Antibody Fv design against a DUF1573 domain-containing protein

The target is a DUF1573 domain-containing protein from Odoribacteraceae, possibly a single domain of it. The site is mostly beta strand, with lysines amid nonpolar side chains and accessible backbone.

Target sequence: MYKIILSLLCILGYSCTAPKPDLVLSTSIYDFGILETNHIYKGAVIIKNAGKGVLKIQAVDPDCSCTDVSVTKKELSAGDTCLLKFIYNTHLKSGKYENYICITANTDSLVHILQINSLVDL

Starting Fv: VH: EVQLVESGPGLVKPSETLSLTCTVSRFSISSDSWTWIRQPPGKGLEWIGGISDSGSTTYSSWAKSRVTISVDTSKNQFSLKLSSVTAADTAVYYCARFRDWDLDDPSGIDLWGQGTLVTVSS VL: DIQMTQSPSSLSASVGDRVTITCQSIKSKNPIPVGWYQQKPGKAPKLLIYETFSLQSGVPSRFSGSGSGTDFTLTISSLQPEDFATYYCAGIFSGPYWVTFGQGTKVEIK

In silico complex, binder last:
């Protein structure tokens, strides 16, 4: 009796996954390389919804005022893509930097990180 | 109405300097970035270089040694000089507006002149 | 230097066909925004797709762009008589700013 019920629950999707979004970045590390101080630099990465559910991008937050960021879409159907665009200001910077953009979405992992690397004024 | 017009000699002798001017109407030349592209007969598009709204010039790797792009804000014009020409420099030359991407604005080469054929021949 | 490699170099298609043109960035470690341009004989190129995915104002919705890492695609969902042209991809690179065109894809009537 209970073995048949348990098998039916598995067949009826108890063990099946609900449609879930899956946020994938084209890279998790964007390397500007060697930059000049007191300049503006622009970059972009691709966000893809590799999942079966609708991906909702709730926020994009840089770790410092040196970076401005936006996305070209906030809602992605399954298999859809958009750009995460950012502007990096090297004002008064000198040395090696690791900066971060935090992407908050309706995924199992709430937060997704893009790391931005630069070597300024060398 | 045509807003970018290329002008200059249609025939240039080998070893001489190719000189073209782009006249911009209805836009201030100092508010945008501007670029030159060429297309040899029956061939593809080839980027030559550009000049930013700050006056900074950038050239393709083949162009760096032979090309100068400059701006005359009083005439609302920008120019191309290509030195030491050969038959390989025979092409249709386009001037164009380069819209660099911004967080909220579209980007690309969105406004093109009609093009002018320059022939390098004895 | 970063290069944009476009394929196929030419294709023949009929009105109503779905057409796919691909472009790949070479020697780039970073993703780049890609534009797509249409050129008809004797005319200047026209911007179709900007920032990889976005349709330029006045361009028919049968045109679409997609991208994945270093691979980019222009799709025409149902080819029309006015779509027989040469198509170019172009990459725009951050600092210093420069532009690189693909070799072009000629779309011919079958």
């Amino acid at each position: 009796m209970y073995k048949i019920i348990l098998s039916l629950l598995c067949i009826l999707g108890y063990s099946c996954t609900a449609p879930k979004p899956d946020l994938v970045l084209s890279t998790s590390i964007y390397d500007f390389g060697i930059l000049e101080t007191n300049h503006i630099y622009k970059g972009a990465v691709i966000i893809k919804n590799a999942g079966k559910g609708v991906l909702k991008i709730q926020a994009v937050d840089p770790d410092c005022s040196c970076t401005d960021v936006s996305v070209t879409k906030k809602e992605l159907s399954a298999g859809d893509t958009c750009l995460l665009k950012f502007i990096y200001n090297t004002h008064l910077k000198s040395g090696k930097y690791e900066n971060y953009i935090c992407i908050t979405a309706n995924t199992d992992s709430l937060v997704h990180i893009l790391q931005i690397n630069s070597l300024v004024d060398l | 109405e045509v807003q970018l017009v290329e002008s200059g000699p249609g025939l240039v002798k080998p070893s001489e300097t190719l000189s073209l001017t782009c006249t911009v109407s209805r836009f201030s030349i100092s508010s945008d970035s501007w670029t030159w592209i060429r297309q040899p007969p029956g061939k593809g598009l080839e980027w030559i270089g550009g000049i930013s709204d700050s006056g900074s010039t950038t050239y393709s790797s083949w162009a760096k040694s032979r090309v100068t792009i400059s701006v005359d804000t009083s005439k609302n014009q920008f120019s191309l000089k290509l030195s030491s020409v050969t038959a390989a420099d025979t092409a249709v030359y386009y001037c164009a507006r380069f819209r660099d991407w911004d967080l909220d604005d579209p980007s690309g080469i969105d406004l093109w002149g009609q093009g002018t054929l320059v022939t390098v021949s004895s | 230097d970063i290069q944009m490699t476009q394929s196929p170099s030419s294709l023949s298609a009929s009105v109503g066909d779905r057409v796919t043109i691909t472009c790949q960035s070479i020697k780039s470690k970073n993703p780049i925004p890609v534009g797509w341009y249409q050129q008809k004989p004797g005319k200047a190129p026209k911007l179709l797709i900007y920032e990889t995915f976005s349709l330029q104002s006045g361009v028919p919705s049968r045109f679409s762009g997609s991208g994945s890492g270093t691979d980019f695609t222009l799709t025409i969902s149902s080819l029309q008589p006015e779509d027989f042209a040469t198509y170019y991809c172009a990459g725009i690179f951050s600092g210093p700013y420069w532009v690189t065109f693909g070799q072009g894809t000629k779309v011919e009537i079958k």

H: and L: mark the binder's heavy and light chains, each numbered sequentially, and target residues have no prefix. All structures and effects are computed, not measured. Each variant is built on the reference, the best design so far.

At the start, CDR-H3 lies across K42, G43, D68 to S70 and K85 to I87. CDR-L1 meets T27, Y30, D31 and V45, while CDR-L2 covers I46 and T81 to L83 and pairs L:E51 with K85.

The first variant combines H:D100E and H:W101T in CDR-H3. H:D100 forms a salt bridge with K42, and H:W101 packs against K42, G43 and K85, with a backbone hydrogen bond to K42. Against the reference, this variant loses heavily on predicted affinity. No reliable binding mode emerges. Glutamate keeps the charge but lengthens the side chain, while threonine gives up much nonpolar surface, and either could be responsible.

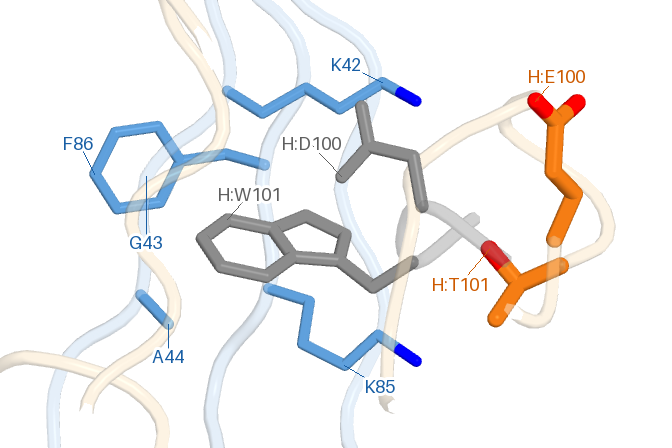
H:D100E and H:W101T laid onto the earlier pose near K42, G43 and K85, with old side chains gray, new ones orange and target residues blue. Each close-up shows one of several predicted models, with close polar atoms joined by dashes; the text follows the consensus of the predictions, so the two can differ.

H:W101I changes the same tryptophan, alongside L:F53L in CDR-L2, where the phenylalanine rests on I46, T81, C82 and L83. When it comes to this pair, predicted binding gets better, and both mutations enter the reference. H:I101 keeps the backbone bond and still packs against K42 and K85, plausibly because an aliphatic side chain suits the hydrocarbon stems of lysines. L:L53 reaches only T81 and C82, and L:K29 loses its salt bridge with D31. These thinner contacts do not explain the gain.

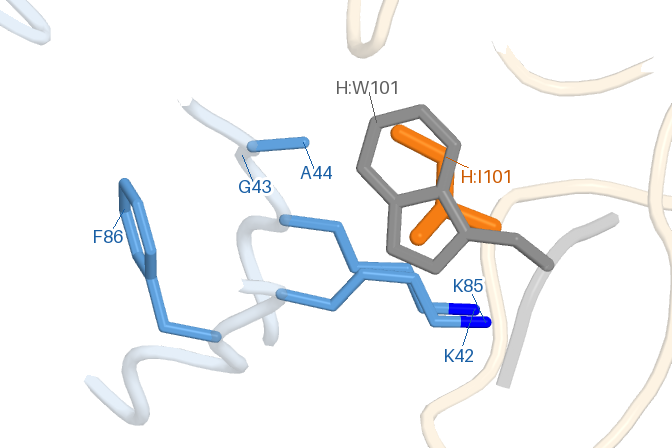
H:W101I beside K42, G43 and K85.

L:L53N and L:S94K replace the leucine on T81 and C82 and a CDR-L3 serine that now only grazes Y41 and K42. The computed result is much weaker binding, with no dependable placement of the Fv. Asparagine may be too polar for the patch, or the added lysine may be repelled by K42.

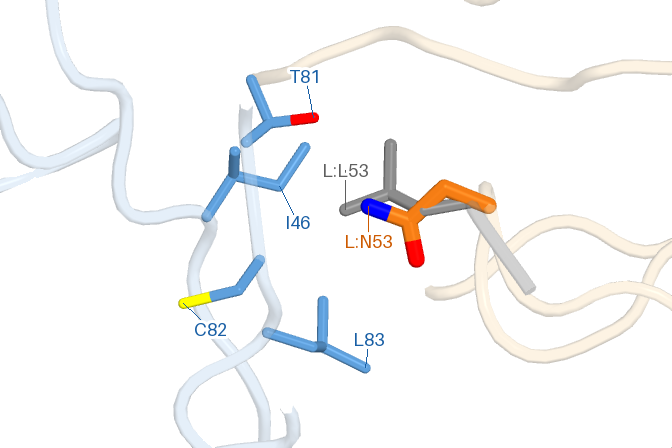
L:L53N laid onto the earlier pose by I46, T81, C82 and L83.

H:S33N alters a CDR-H1 residue with no consistent target contact, and L:L53F reverts the leucine on T81 and C82. Modelled binding improves over the reference, and both are kept. H:N33 also stays clear of the target, while L:F53 recovers I46 and L83. The ring's wider nonpolar coverage is the likelier cause, though an indirect effect of H:N33 remains possible.

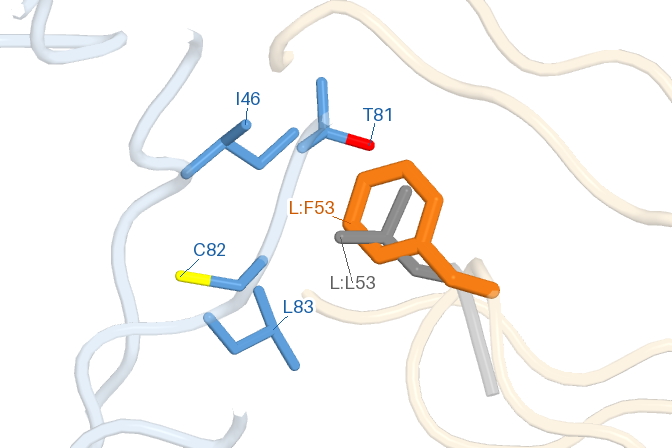
L:L53F with I46, T81, C82 and L83.

L:F53W alone enlarges the ring lying on I46 and T81 to L83. Against the reference, the variant falls far behind on predicted affinity. It has no well-defined bound position, which suggests that the patch cannot accommodate the bulkier indole.

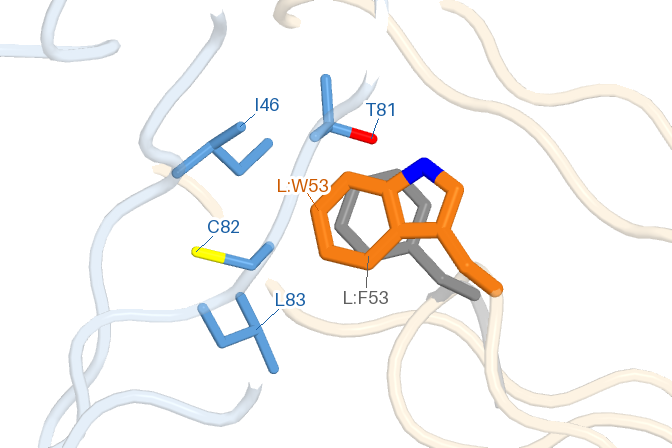
L:F53W at the patch formed by I46, T81, C82 and L83.

H:I101T changes only the isoleucine, which in this reference touches K42, G43 and K85 and bonds to K42 through its backbone. Here, predicted binding gets much worse. H:T101 holds no lasting contact and the Fv shifts, losing the backbone bonds from H:D102 to K85 and H:L103 to S70. A regained H:D100 salt bridge and new L:F93 packing on K42 and G43 do not compensate. Threonine is branched like isoleucine but smaller and polar, so nonpolar bulk here probably helps seat the loop.

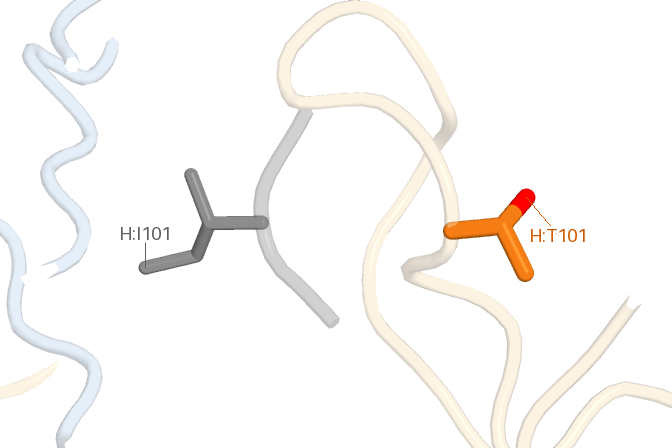
H:I101T with the old binder laid onto the new pose and no target residue close enough to draw.

H:D100G removes an aspartate side chain that currently packs against K42. The calculation gives much weaker binding. H:G100 makes a backbone bond to K42, but H:I101 comes off both lysines, and the backbone bond to K85 passes from H:D102 to H:L103 and H:D105. Glycine may loosen the loop, besides removing a negative charge next to a lysine.

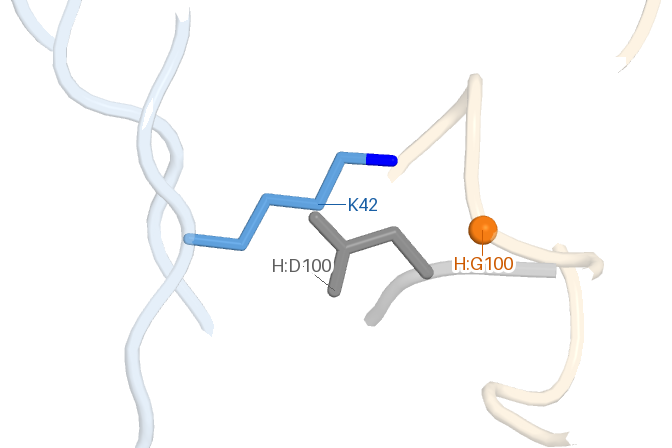
H:D100G near K42, with the old binder laid onto the new pose.

H:I101Y and L:K29I replace the isoleucine on K42, G43 and K85 and the CDR-L1 lysine resting against D31. Modelled binding deteriorates sharply versus the reference. H:Y101 keeps the old contacts and adds a hydrogen bond to the G43 backbone, and the H:D100 salt bridge returns, but L:I29 only brushes D31. Losing a positive charge beside that aspartate may be the cost, though the tyrosine cannot be cleared.

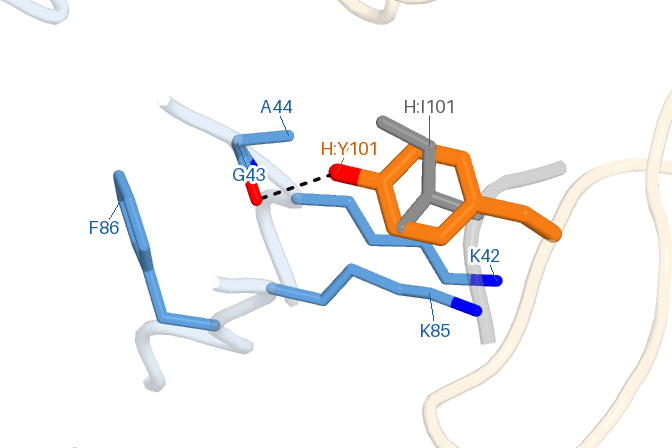
H:I101Y among K42, G43, K85 and F86.

H:D53S changes a CDR-H2 residue with no regular target contact, while H:I101W puts tryptophan back against K42, G43 and K85. Against the reference, this variant loses by a wide margin on predicted affinity. H:S53 stays off the target, H:W101 additionally reaches F86, the H:D100 salt bridge forms, and L:P31 leaves S26. The contacts offer little explanation, but a larger footprint is evidently no guarantee of a better prediction.

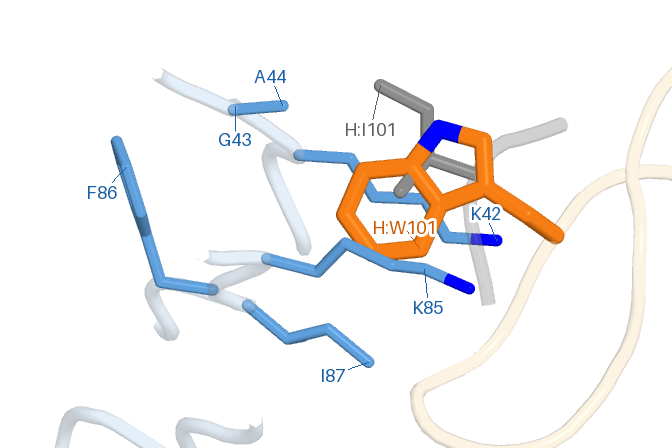
H:I101W next to K42, G43, K85, F86 and I87.

L:P33L and L:Y97P replace a CDR-L1 proline that just skims A44 and a CDR-L3 tyrosine with no persistent contact. With these two, predicted binding gets better, and both are carried forward. L:L33 packs against A44 and L83, while L:P97 remains off the target. The Fv shifts, gaining the H:D100 salt bridge, H:L103 packing on F86 and an H:D105 backbone bond to K85. Meanwhile H:I101 leaves K85, and L:N30 leaves Y30 and D31. Leucine plausibly fills a nonpolar gap, although the new proline could also help by shaping its loop.

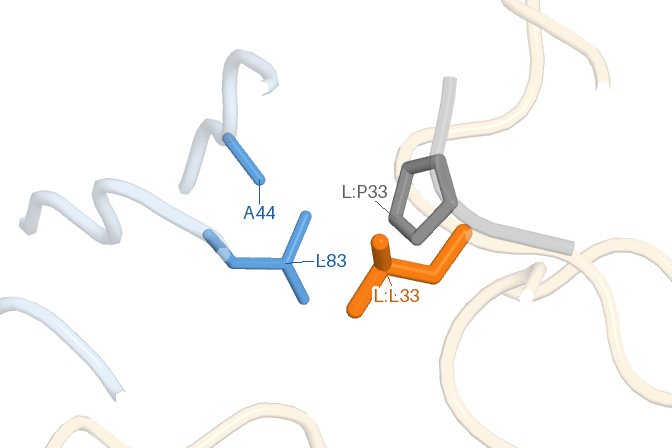
L:P33L facing A44 and L83.

L:S94W replaces a serine that now hydrogen bonds to the K42 backbone. Computed for this mutation is weaker binding. L:W94 packs against K42 and G43 without that bond. L:N30 recovers its contacts, but L:I32 leaves K42 and CDR-H3 loses its new contacts with F86 and K85. A small hydrogen-bonding group seems to suit this stretch of backbone better than a large ring.

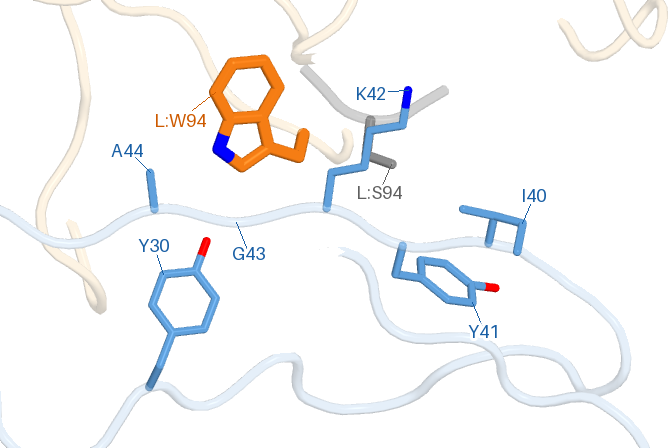
L:S94W beside Y41, K42 and G43.

L:S94M changes that same hydrogen-bonding serine, together with L:I32R, where the isoleucine covers K42, G43 and A44. Modelled binding drops far below that of the reference. L:M94 packs against K42 and G43, again without the bond, and L:R32 finds no stable contact. H:L103 also loses F86, and L:F53 loses C82. Arginine probably fits poorly on a nonpolar spot beside a lysine, but its share of the loss is unresolved.

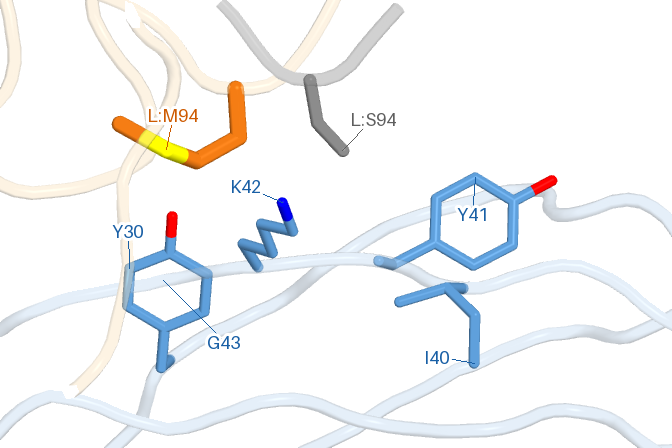
L:S94M near Y41, K42 and G43.

H:I101W and L:L33P restore two starting residues, replacing the isoleucine on K42 and the leucine on A44 and L83. Against the reference, the variant is far poorer in predicted affinity. H:W101 spreads over K42, G43 and K85, but L:P33 makes no sustained contact, and L:I32 comes off K42 and G43 as the Fv moves. This is consistent with useful packing by leucine, a poorer fit for tryptophan, or both.

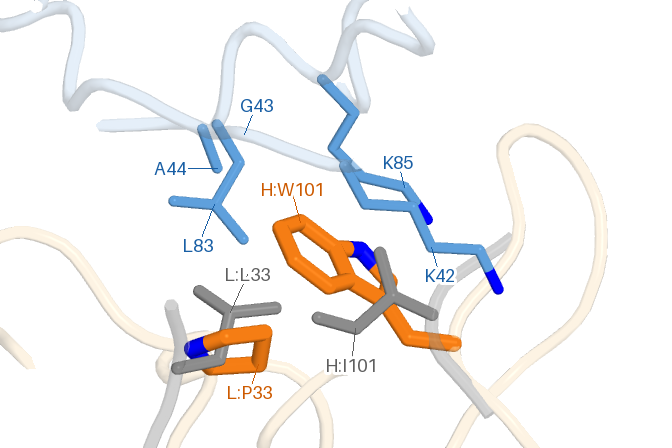
H:I101W and L:L33P with K42, G43, A44, L83 and K85.

L:F53P replaces the ring spanning I46 and T81 to L83. In this case, predicted binding gets much worse. L:P53 scarcely reaches T81, and the Fv shifts, costing L:I32 its packing on K42 and G43 and L:S94 its hydrogen bond, although L:N30 regains Y30 and D31. Proline is probably too short to cover the patch and may distort the loop.

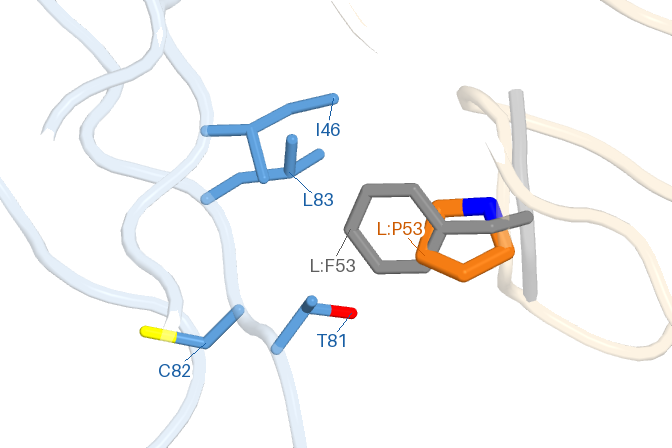
L:F53P by I46, T81, C82 and L83.

L:F53T changes the same ring, alongside H:D102Q, where the aspartate bonds to K85 through its backbone. The computation indicates much weaker binding. H:Q102 retains that bond, while L:T53 trades all of the ring's packing for a hydrogen bond to T81, and L:L33 loses A44. Lost nonpolar coverage is a likely cause, though removing an acid near K85 may contribute.

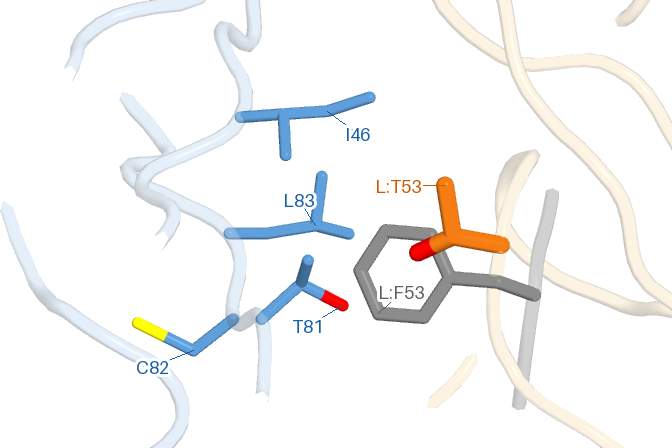
L:F53T with I46, T81, C82 and L83.

L:G95N adds a side chain at a CDR-L3 position with no steady hold on the target. Modelled binding improves over the reference, and the mutation stays. L:N95 packs against Y41 and K42 and hydrogen bonds to the K42 backbone. The Fv shifts so that H:I101 regains G43 and K85 and L:K29 meets D31, while L:I32 leaves K42 and G43 and L:L33 leaves A44. The small amide appears well suited to the accessible backbone here.

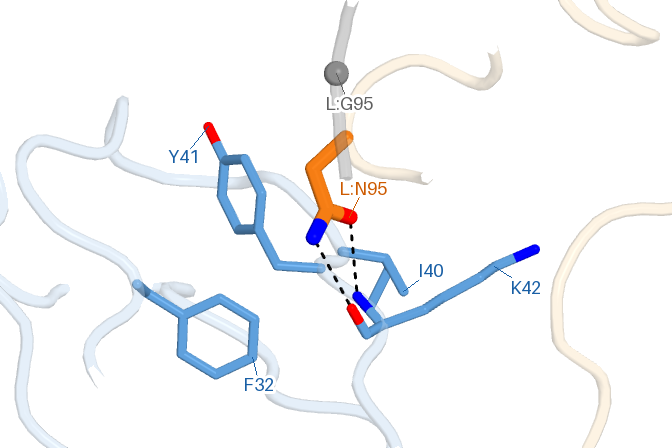
L:G95N near I40, Y41 and K42, with the old binder laid onto the new pose.

This variant is the best overall, carrying H:S33N, H:W101I, L:P33L, L:G95N and L:Y97P. Its interface is modelled with confidence, and its predicted binding is far better than that of the start. Only L:G95N is shown to help on its own.

Final Fv: VH: EVQLVESGPGLVKPSETLSLTCTVSRFSISSDNWTWIRQPPGKGLEWIGGISDSGSTTYSSWAKSRVTISVDTSKNQFSLKLSSVTAADTAVYYCARFRDIDLDDPSGIDLWGQGTLVTVSS VL: DIQMTQSPSSLSASVGDRVTITCQSIKSKNPILVGWYQQKPGKAPKLLIYETFSLQSGVPSRFSGSGSGTDFTLTISSLQPEDFATYYCAGIFSNPPWVTFGQGTKVEIK

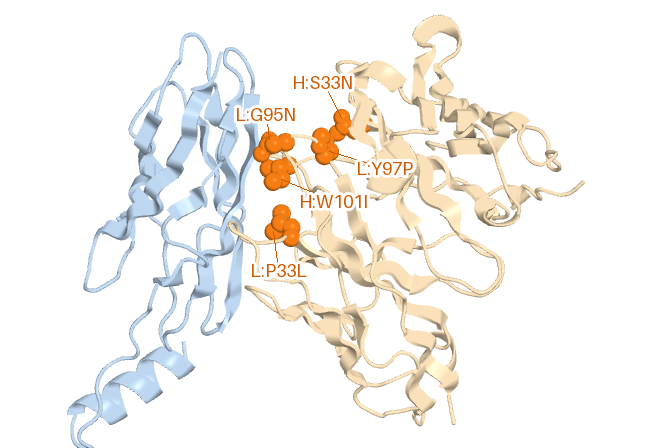
The whole final complex, with the target pale blue, the binder pale orange and side chains that differ from the start as orange spheres.

The predictions favor a binder that engages K42 and K85 through charge, packing and backbone bonds. That means acids at H:D100 and L:E51, a medium-sized nonpolar side chain at H:I101, and a small hydrogen-bonding residue at L:N95 for the K42 backbone. H:D102 and H:D105 bond to K85 through their backbones. H:L103, across S70 and K85 to I87, and L:K29 to L:P31, along Y30, D31 and V45, complete the interface. Of these supporting residues and L:E51, only H:D102 and L:K29 are ever varied, and never alone.

On the patch around I46 and T81 to L83, the predictions favor phenylalanine at L:53, with leucine at L:33 adding cover on L83. Leucine at L:53 appears tolerable. The single mutations they argue against are tryptophan or proline at L:53, threonine at H:101, glycine at H:100 and tryptophan at L:94. Polar residues at L:53, aromatic replacements for H:I101 and added positive charge near K42 also look unfavorable, though that evidence comes from paired mutations.